A binder to this site on a Trichococcus DNA topoisomerase had to accommodate mixed chemistry: aromatic and aliphatic side chains, which favor burial, lay among charged and polar groups, which need water or a suitable partner. The binder was a nanobody of 126 residues.

Target sequence, possibly a single domain of the protein: MSDTFFQEKTREQVLEWLRVKYDKGFRYVVRDCVNDTWLVIYSMKPKRYMDDGCWGYRERDFDNIESMPAEIIRNSDMHEISWNNRSPTDLEKLLKIGVK

Starting nanobody: QVQLVESGGGLVQAGDSLRLSCAASGRTFIIATTAWFRQAPGKEREFVAAIWRFEDSTYYADSVRGRFTISKDNAKNTVNLRMNSLKSEDTAIYYCAASRNYDIGGSPDPSQYDYWGQGTQVTVSS

Predicted starting complex, target first:
Amino acid sequence: MSDTFFQEKTREQVLEWLRVKYDKGFRYVVRDCVNDTWLVIYSMKPKRYMDDGCWGYRERDFDNIESMPAEIIRNSDMHEISWNNRSPTDLEKLLKIGVK
Amino acid sequence: QVQLVESGGGLVQAGDSLRLSCAASGRTFIIATTAWFRQAPGKEREFVAAIWRFEDSTYYADSVRGRFTISKDNAKNTVNLRMNSLKSEDTAIYYCAASRNYDIGGSPDPSQYDYWGQGTQVTVSS
Repeated sequence: MSDTFFQEKTREQVLEWLRVKYDKGFRYVVRDCVNDTWLVIYSMKPKRYMDDGCWGYRERDFDNIESMPAEIIRNSDMHEISWNNRSPTDLEKLLKIGVK
Repeated sequence: QVQLVESGGGLVQAGDSLRLSCAASGRTFIIATTAWFRQAPGKEREFVAAIWRFEDSTYYADSVRGRFTISKDNAKNTVNLRMNSLKSEDTAIYYCAASRNYDIGGSPDPSQYDYWGQGTQVTVSS
């Protein structure tokens, strides 16, 4: 059932998956300090919770958890998406490869 | 930053059904797995069932297979354990536990769980 879900995904597989999710309304991708072998995507800009070592929806956006909950994909090697980034990675920018 | 509170325990007769609930509060978005463990007097804490948040995958100990059902209600931040065909050997304190680790799925190892409730007593008389 979920063994494919736990498999490490390649950069190319992640990018394909992100494009599908962008079309569904996701806009940001992050990597937490905790669970750093996974990427997490959000429909609204997440906040970095330093005490918890993870990103998450802002308190004012908690009602969106039911309608557009965060999703995850297993990937360890897209290092440009990092806990050390001060801002979440914008999917529109990431996916526009070749824009001048 | 997560609190877990169990409810629904009590005294029942063998063959009865009972439903336990685990309510989560606080920063519940960090939870990846919620599990039920139980501990009978004089025994070690044992895994009962787990549910993984992201794919709704469920895991069960062999001793409860076919009798217990774990489910979740994301709107209420609760995880429920429906226990059918209860036996005297199901008598125990039942604990709700949660892990933030995405990699464990439904681990039977209690050390993999970061948050624990206080427990609710289930007693099954013959």

Residues were numbered sequentially along each chain, without an antibody numbering scheme. All structures and binding outcomes were computed, and none was measured.

In the starting model, the binder's CDR1 loop set Arg27 against target Asp52 in a salt bridge, and Phe29 against target Tyr49 and Gly56. In CDR2, Trp52 met target Phe5 and Phe6, Phe54 met Ile72, and Glu55 met Phe5. In CDR3, Arg100, Tyr102 and Asp103 together reached target Val34, Asn35, Trp38, Asp52, Ile72 and Arg74. Each variant carried one replacement in the binder and was compared with the running best, initially the starting design.

Ile30Leu, in CDR1, left predicted affinity essentially unchanged. Isoleucine had grazed target Cys54, whereas leucine rested against target Asp52. Exchanging these similar hydrophobic side chains apparently shifted a minor contact without adding much, and the starting design was retained.

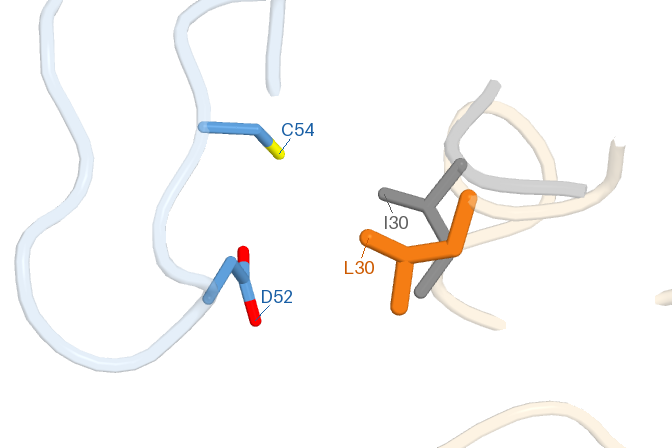
Ile30Leu near target Asp52 and Cys54, with the old side chain in gray, the new one in orange and target residues in blue. Each close-up shows one of several predicted models, with close polar atoms joined by dashes; the text follows the consensus of the predictions, so the two can differ.

Asp103Leu, in CDR3, was predicted to be very harmful. The aspartate had accepted a hydrogen bond from target Trp38 and formed a salt bridge with target Arg74. Leucine could do neither, which probably explained why the variant could not be placed reliably on the target.

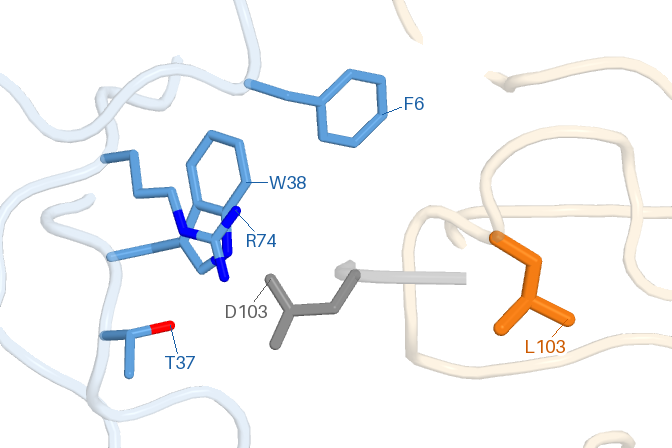
Asp103Leu laid onto the earlier design's pose, with target Phe6, Thr37, Trp38 and Arg74.

With Tyr102Ser, also in CDR3, predicted affinity fell sharply. The tyrosine had lain against target Asn35, Trp38 and Ile72, while its backbone hydrogen-bonded to Asn35. Serine gave no dependable binding pose, suggesting that a hydroxyl could not substitute for the broad aromatic ring.

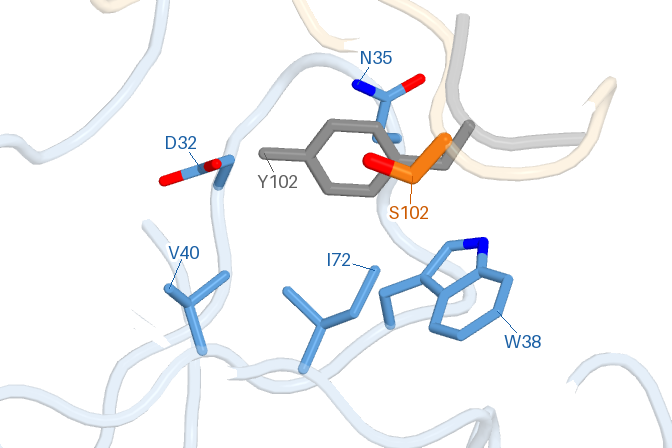
Tyr102Ser beside target Asp32, Asn35, Trp38, Val40 and Ile72.

Tyr102Thr likewise caused a large deterioration of the modelled interface, and the pose was uncertain. Threonine offered a methyl group more than serine, but was presumably still too short to span target Trp38 and Ile72.

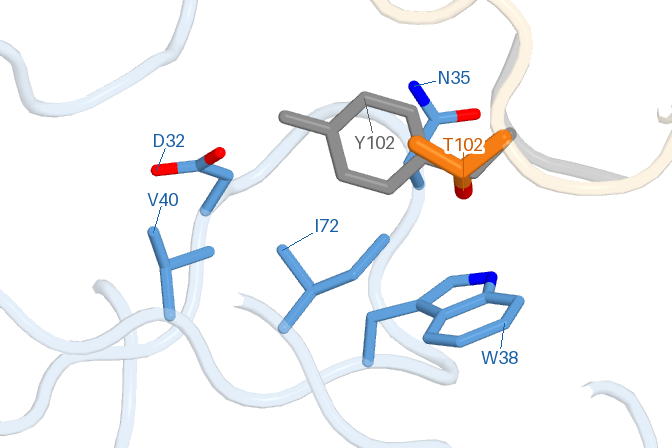
Tyr102Thr with target Asp32, Asn35, Trp38, Val40 and Ile72.

Trp52Tyr, in CDR2, raised predicted affinity greatly and became the running best. Like tryptophan, tyrosine sat against Phe5 and Phe6 in a target helix. The smaller aromatic ring may have fitted this pair more comfortably, but the unchanged partners did not explain the size of the gain.

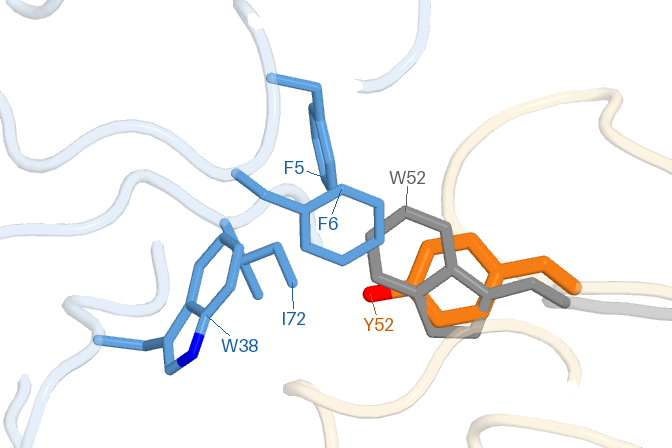
Trp52Tyr alongside target Phe5, Phe6, Trp38 and Ile72.

Gly105Met, in CDR3, was predicted to be harmless but offered no advantage, so glycine was kept. Methionine turned a glancing contact with target Phe6 into fuller packing. The cost of ordering a long, flexible side chain may have offset that added hydrophobic contact.

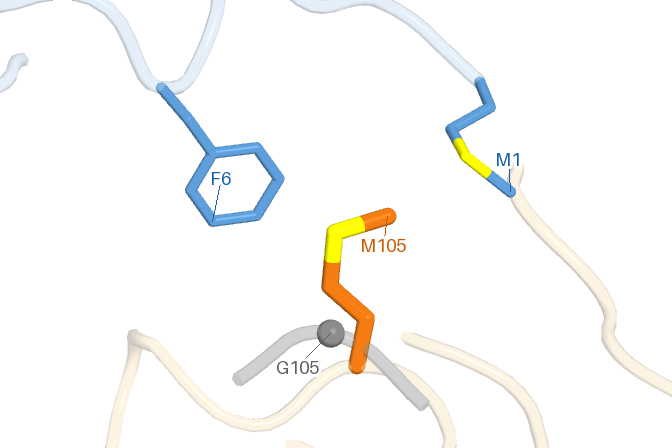
Gly105Met near target Met1 and Phe6.

The modelled interface deteriorated severely with Tyr102Pro, for which no reliable pose emerged. Proline removed the aromatic surface that had met target Asn35, Trp38 and Ile72. It also restricted the backbone, possibly disturbing the hydrogen bond to Asn35.

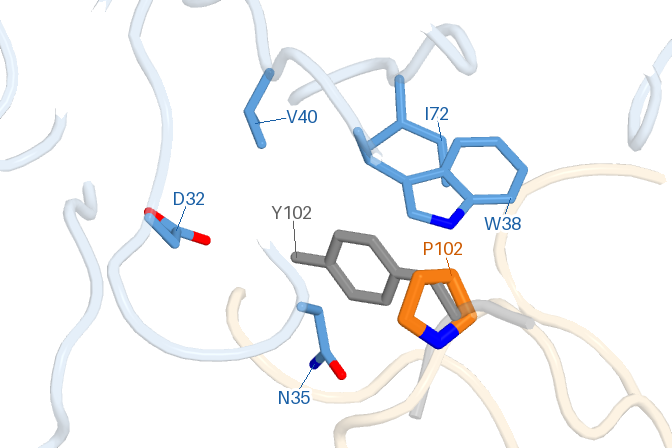
Tyr102Pro beside target Asp32, Asn35, Trp38, Val40 and Ile72.

Asp103Trp produced a steep fall in predicted affinity and left the binder's placement unresolved. The bulky, neutral indole could not reproduce the carboxylate's bonds to target Trp38 and Arg74. Together with the leucine result, this suggested that hydrophobic surface was a poor substitute for the charged pairing.

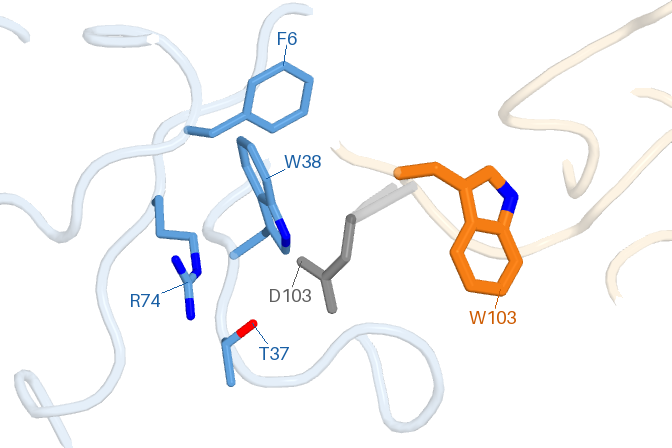
Asp103Trp with target Phe6, Thr37, Trp38 and Arg74.

Arg100Ser, in CDR3, lowered predicted affinity. Arginine had lain against target Val34 and hydrogen-bonded to the backbone of target Asp52, while its own backbone bonded to target Asn35. Serine kept only the Asn35 bond, probably because that interaction did not require a long side chain.

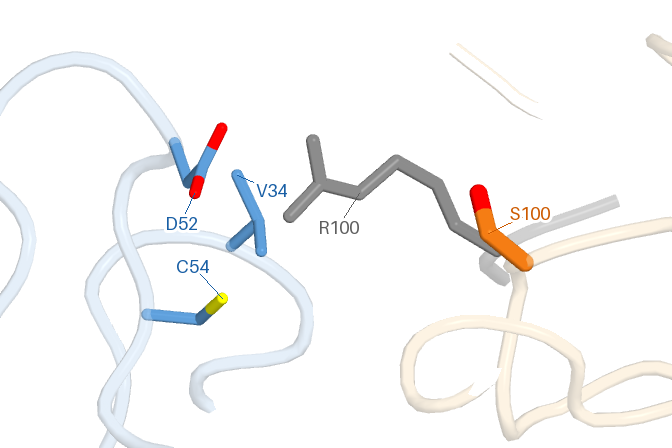
Arg100Ser near target Val34, Asp52 and Cys54.

Arg100Asn was also predicted to be harmful. The backbone bond to target Asn35 persisted, but the contacts with target Val34 and Asp52 disappeared. Although its amide could donate hydrogen bonds, asparagine seemed to lack the necessary reach.

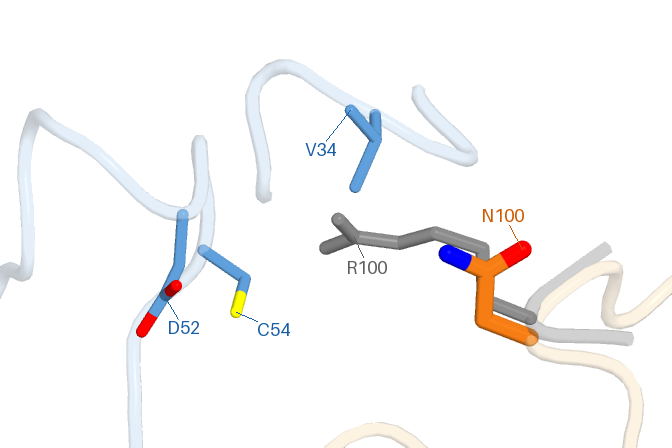
Arg100Asn with target Val34, Asp52 and Cys54.

With Arg100Leu, the modelled interface deteriorated, again retaining only the backbone bond to target Asn35 at this position. Leucine had no side-chain donor for target Asp52 and, despite being hydrophobic, did not recover the packing against target Val34.

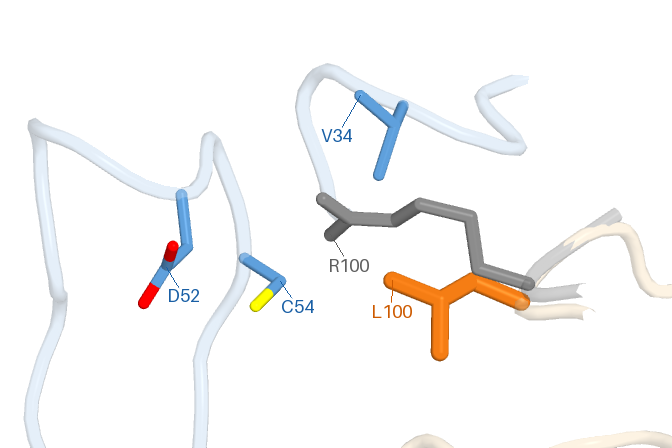
Arg100Leu beside target Val34, Asp52 and Cys54.

Tyr102Asp was predicted to be strongly harmful, and the binder had no trustworthy pose. A short, charged side chain replaced the ring that had covered target Trp38 and Ile72. Lost packing and the cost of burying a carboxylate could both have contributed.

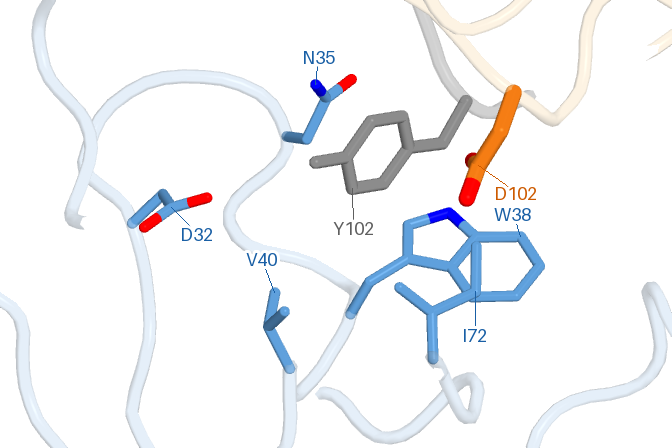
Tyr102Asp laid onto the earlier design's pose, with target Asp32, Asn35, Trp38, Val40 and Ile72.

Predicted affinity rose with Asp114Asn, in CDR3, and this variant, which also carried Tyr52, became the running best. Neither aspartate nor asparagine touched the target consistently, so the contacts did not explain the gain. Removing a negative charge may have altered the loop's conformation or its longer-range electrostatics.

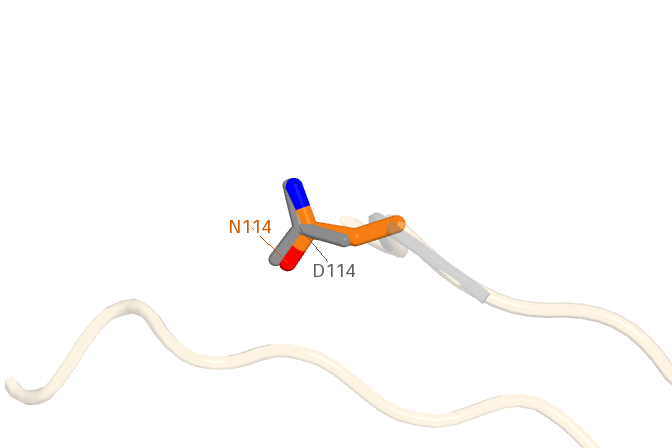
Asp114Asn, with no target residue close enough to be drawn.

Arg100Lys reduced predicted affinity. Lysine preserved the positive charge and the backbone bond to target Asn35, yet lost the contacts with target Val34 and the Asp52 backbone. Charge alone therefore seemed insufficient, and the length and flat, hydrogen-bonding guanidinium group of arginine probably mattered.

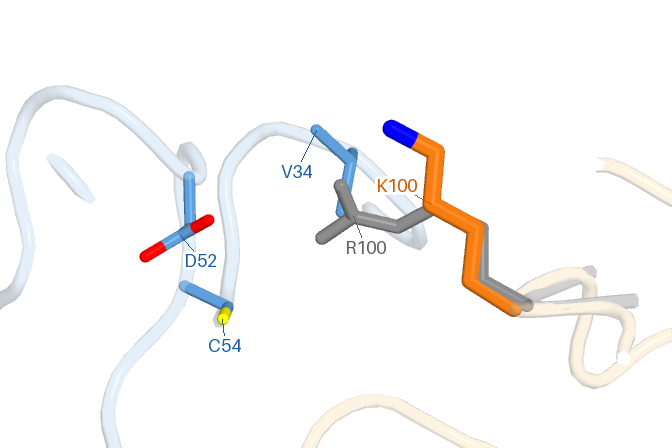
Arg100Lys near target Val34, Asp52 and Cys54.

Tyr102Asp, now tested on the running best containing Asn114, again made the modelled interface deteriorate greatly. No reliable pose was found, and the change elsewhere in CDR3 evidently did not compensate for losing the ring against target Asn35, Trp38 and Ile72.

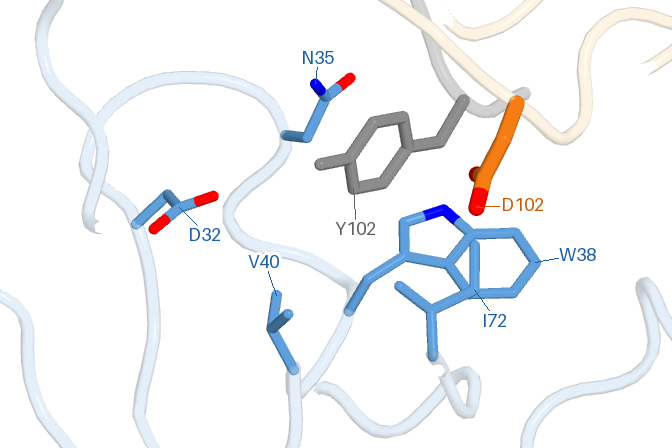
Tyr102Asp superimposed on the earlier design's pose, with target Asp32, Asn35, Trp38, Val40 and Ile72.

Repeating Asp103Trp in this background once more lowered predicted affinity sharply. The binder's position was uncertain, consistent with a continuing need for the aspartate's hydrogen bond to target Trp38 and salt bridge to target Arg74.

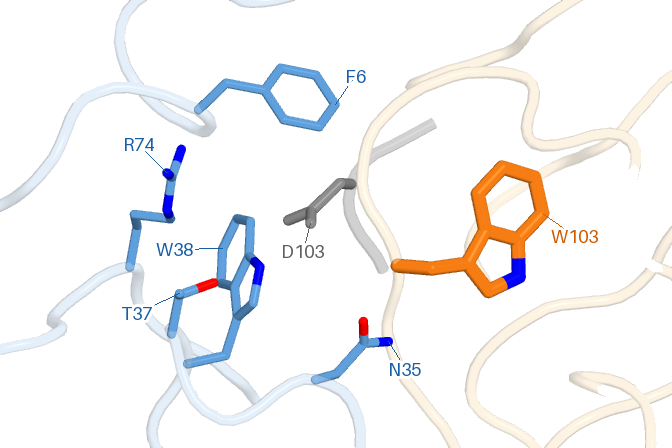
Asp103Trp beside target Phe6, Asn35, Thr37, Trp38 and Arg74.

Phe29Ala, in CDR1, was predicted to be very harmful. In the running best, the phenyl ring rested against Tyr49 on a target strand, whereas alanine made no persistent contact with the target. A methyl group was probably too small to replace this aromatic packing.

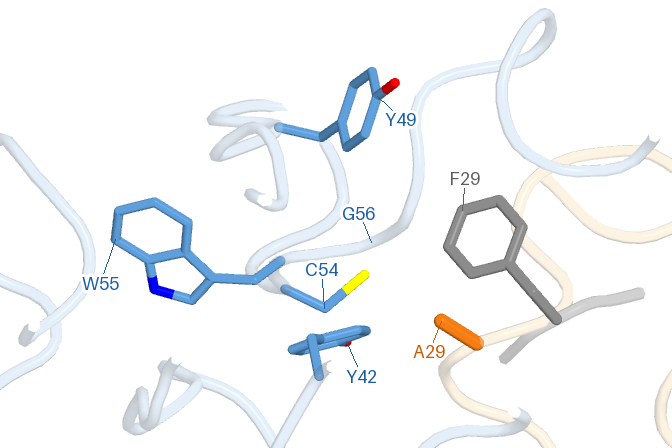
Phe29Ala with target Tyr42, Tyr49, Cys54, Trp55 and Gly56.

Predicted affinity dropped steeply with Tyr52Gly, which could not be positioned with confidence. Glycine removed the entire side chain that had met target Phe5 and Phe6, and may also have loosened CDR2. The earlier gain from tyrosine was thus unlikely to reflect a simple preference for smaller residues.

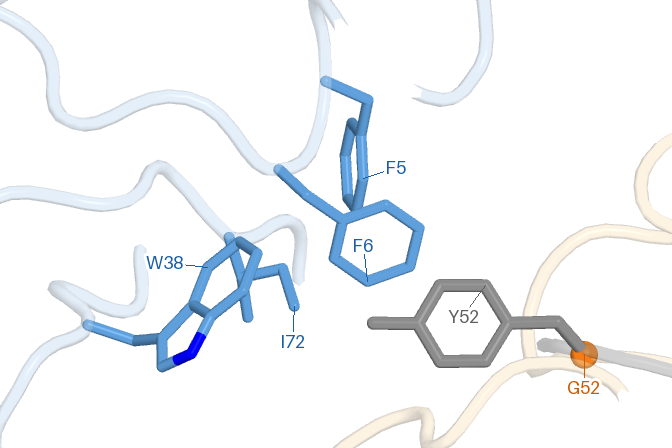
Tyr52Gly laid onto the earlier design's pose, with target Phe5, Phe6, Trp38 and Ile72.

Tyr52Asp led to a large deterioration of the modelled interface, also without a dependable pose. A carboxylate was chemically ill suited to the nonpolar rings of target Phe5 and Phe6. As with glycine, the loss of aromatic packing was the likely cause.

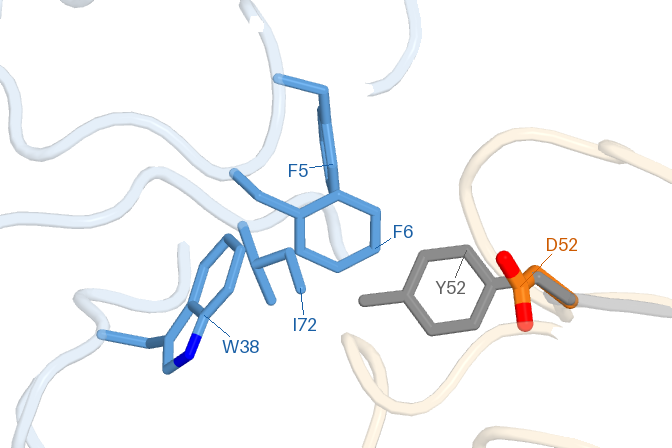
Tyr52Asp superimposed on the earlier design's pose, with target Phe5, Phe6, Trp38 and Ile72.

The best design overall was Trp52Tyr/Asp114Asn. Its predicted affinity was far higher than that of the starting nanobody, although its interface was modelled with only moderate confidence.

Final nanobody: QVQLVESGGGLVQAGDSLRLSCAASGRTFIIATTAWFRQAPGKEREFVAAIYRFEDSTYYADSVRGRFTISKDNAKNTVNLRMNSLKSEDTAIYYCAASRNYDIGGSPDPSQYNYWGQGTQVTVSS

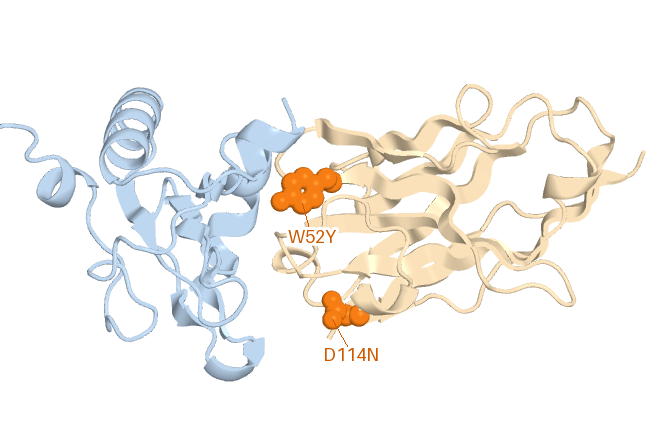
The whole final complex, with the target in pale blue, the binder in pale orange and the side chains of Trp52Tyr/Asp114Asn as orange spheres.

For this target, the predictions favored aromatic side chains at three binder positions: Phe29 against target Tyr49, Tyr52 against target Phe5 and Phe6, and Tyr102 against target Asn35, Trp38 and Ile72. At position 52, tyrosine was preferred to tryptophan. They also favored two specific charged residues in the binder: Asp103, bonding to target Trp38 and Arg74, and Arg100, reaching target Val34 and the Asp52 backbone. Asparagine was preferred to aspartate at binder position 114, without steady contact, while added packing at positions 30 and 105 brought no predicted benefit. Binder Arg27, Phe54 and Glu55 stayed in the interface but were never varied. The replacements to avoid, according to the predictions, were small or acidic residues in place of the aromatic rings, proline at 102, hydrophobic residues at 103, and shorter side chains at 100, even positively charged lysine.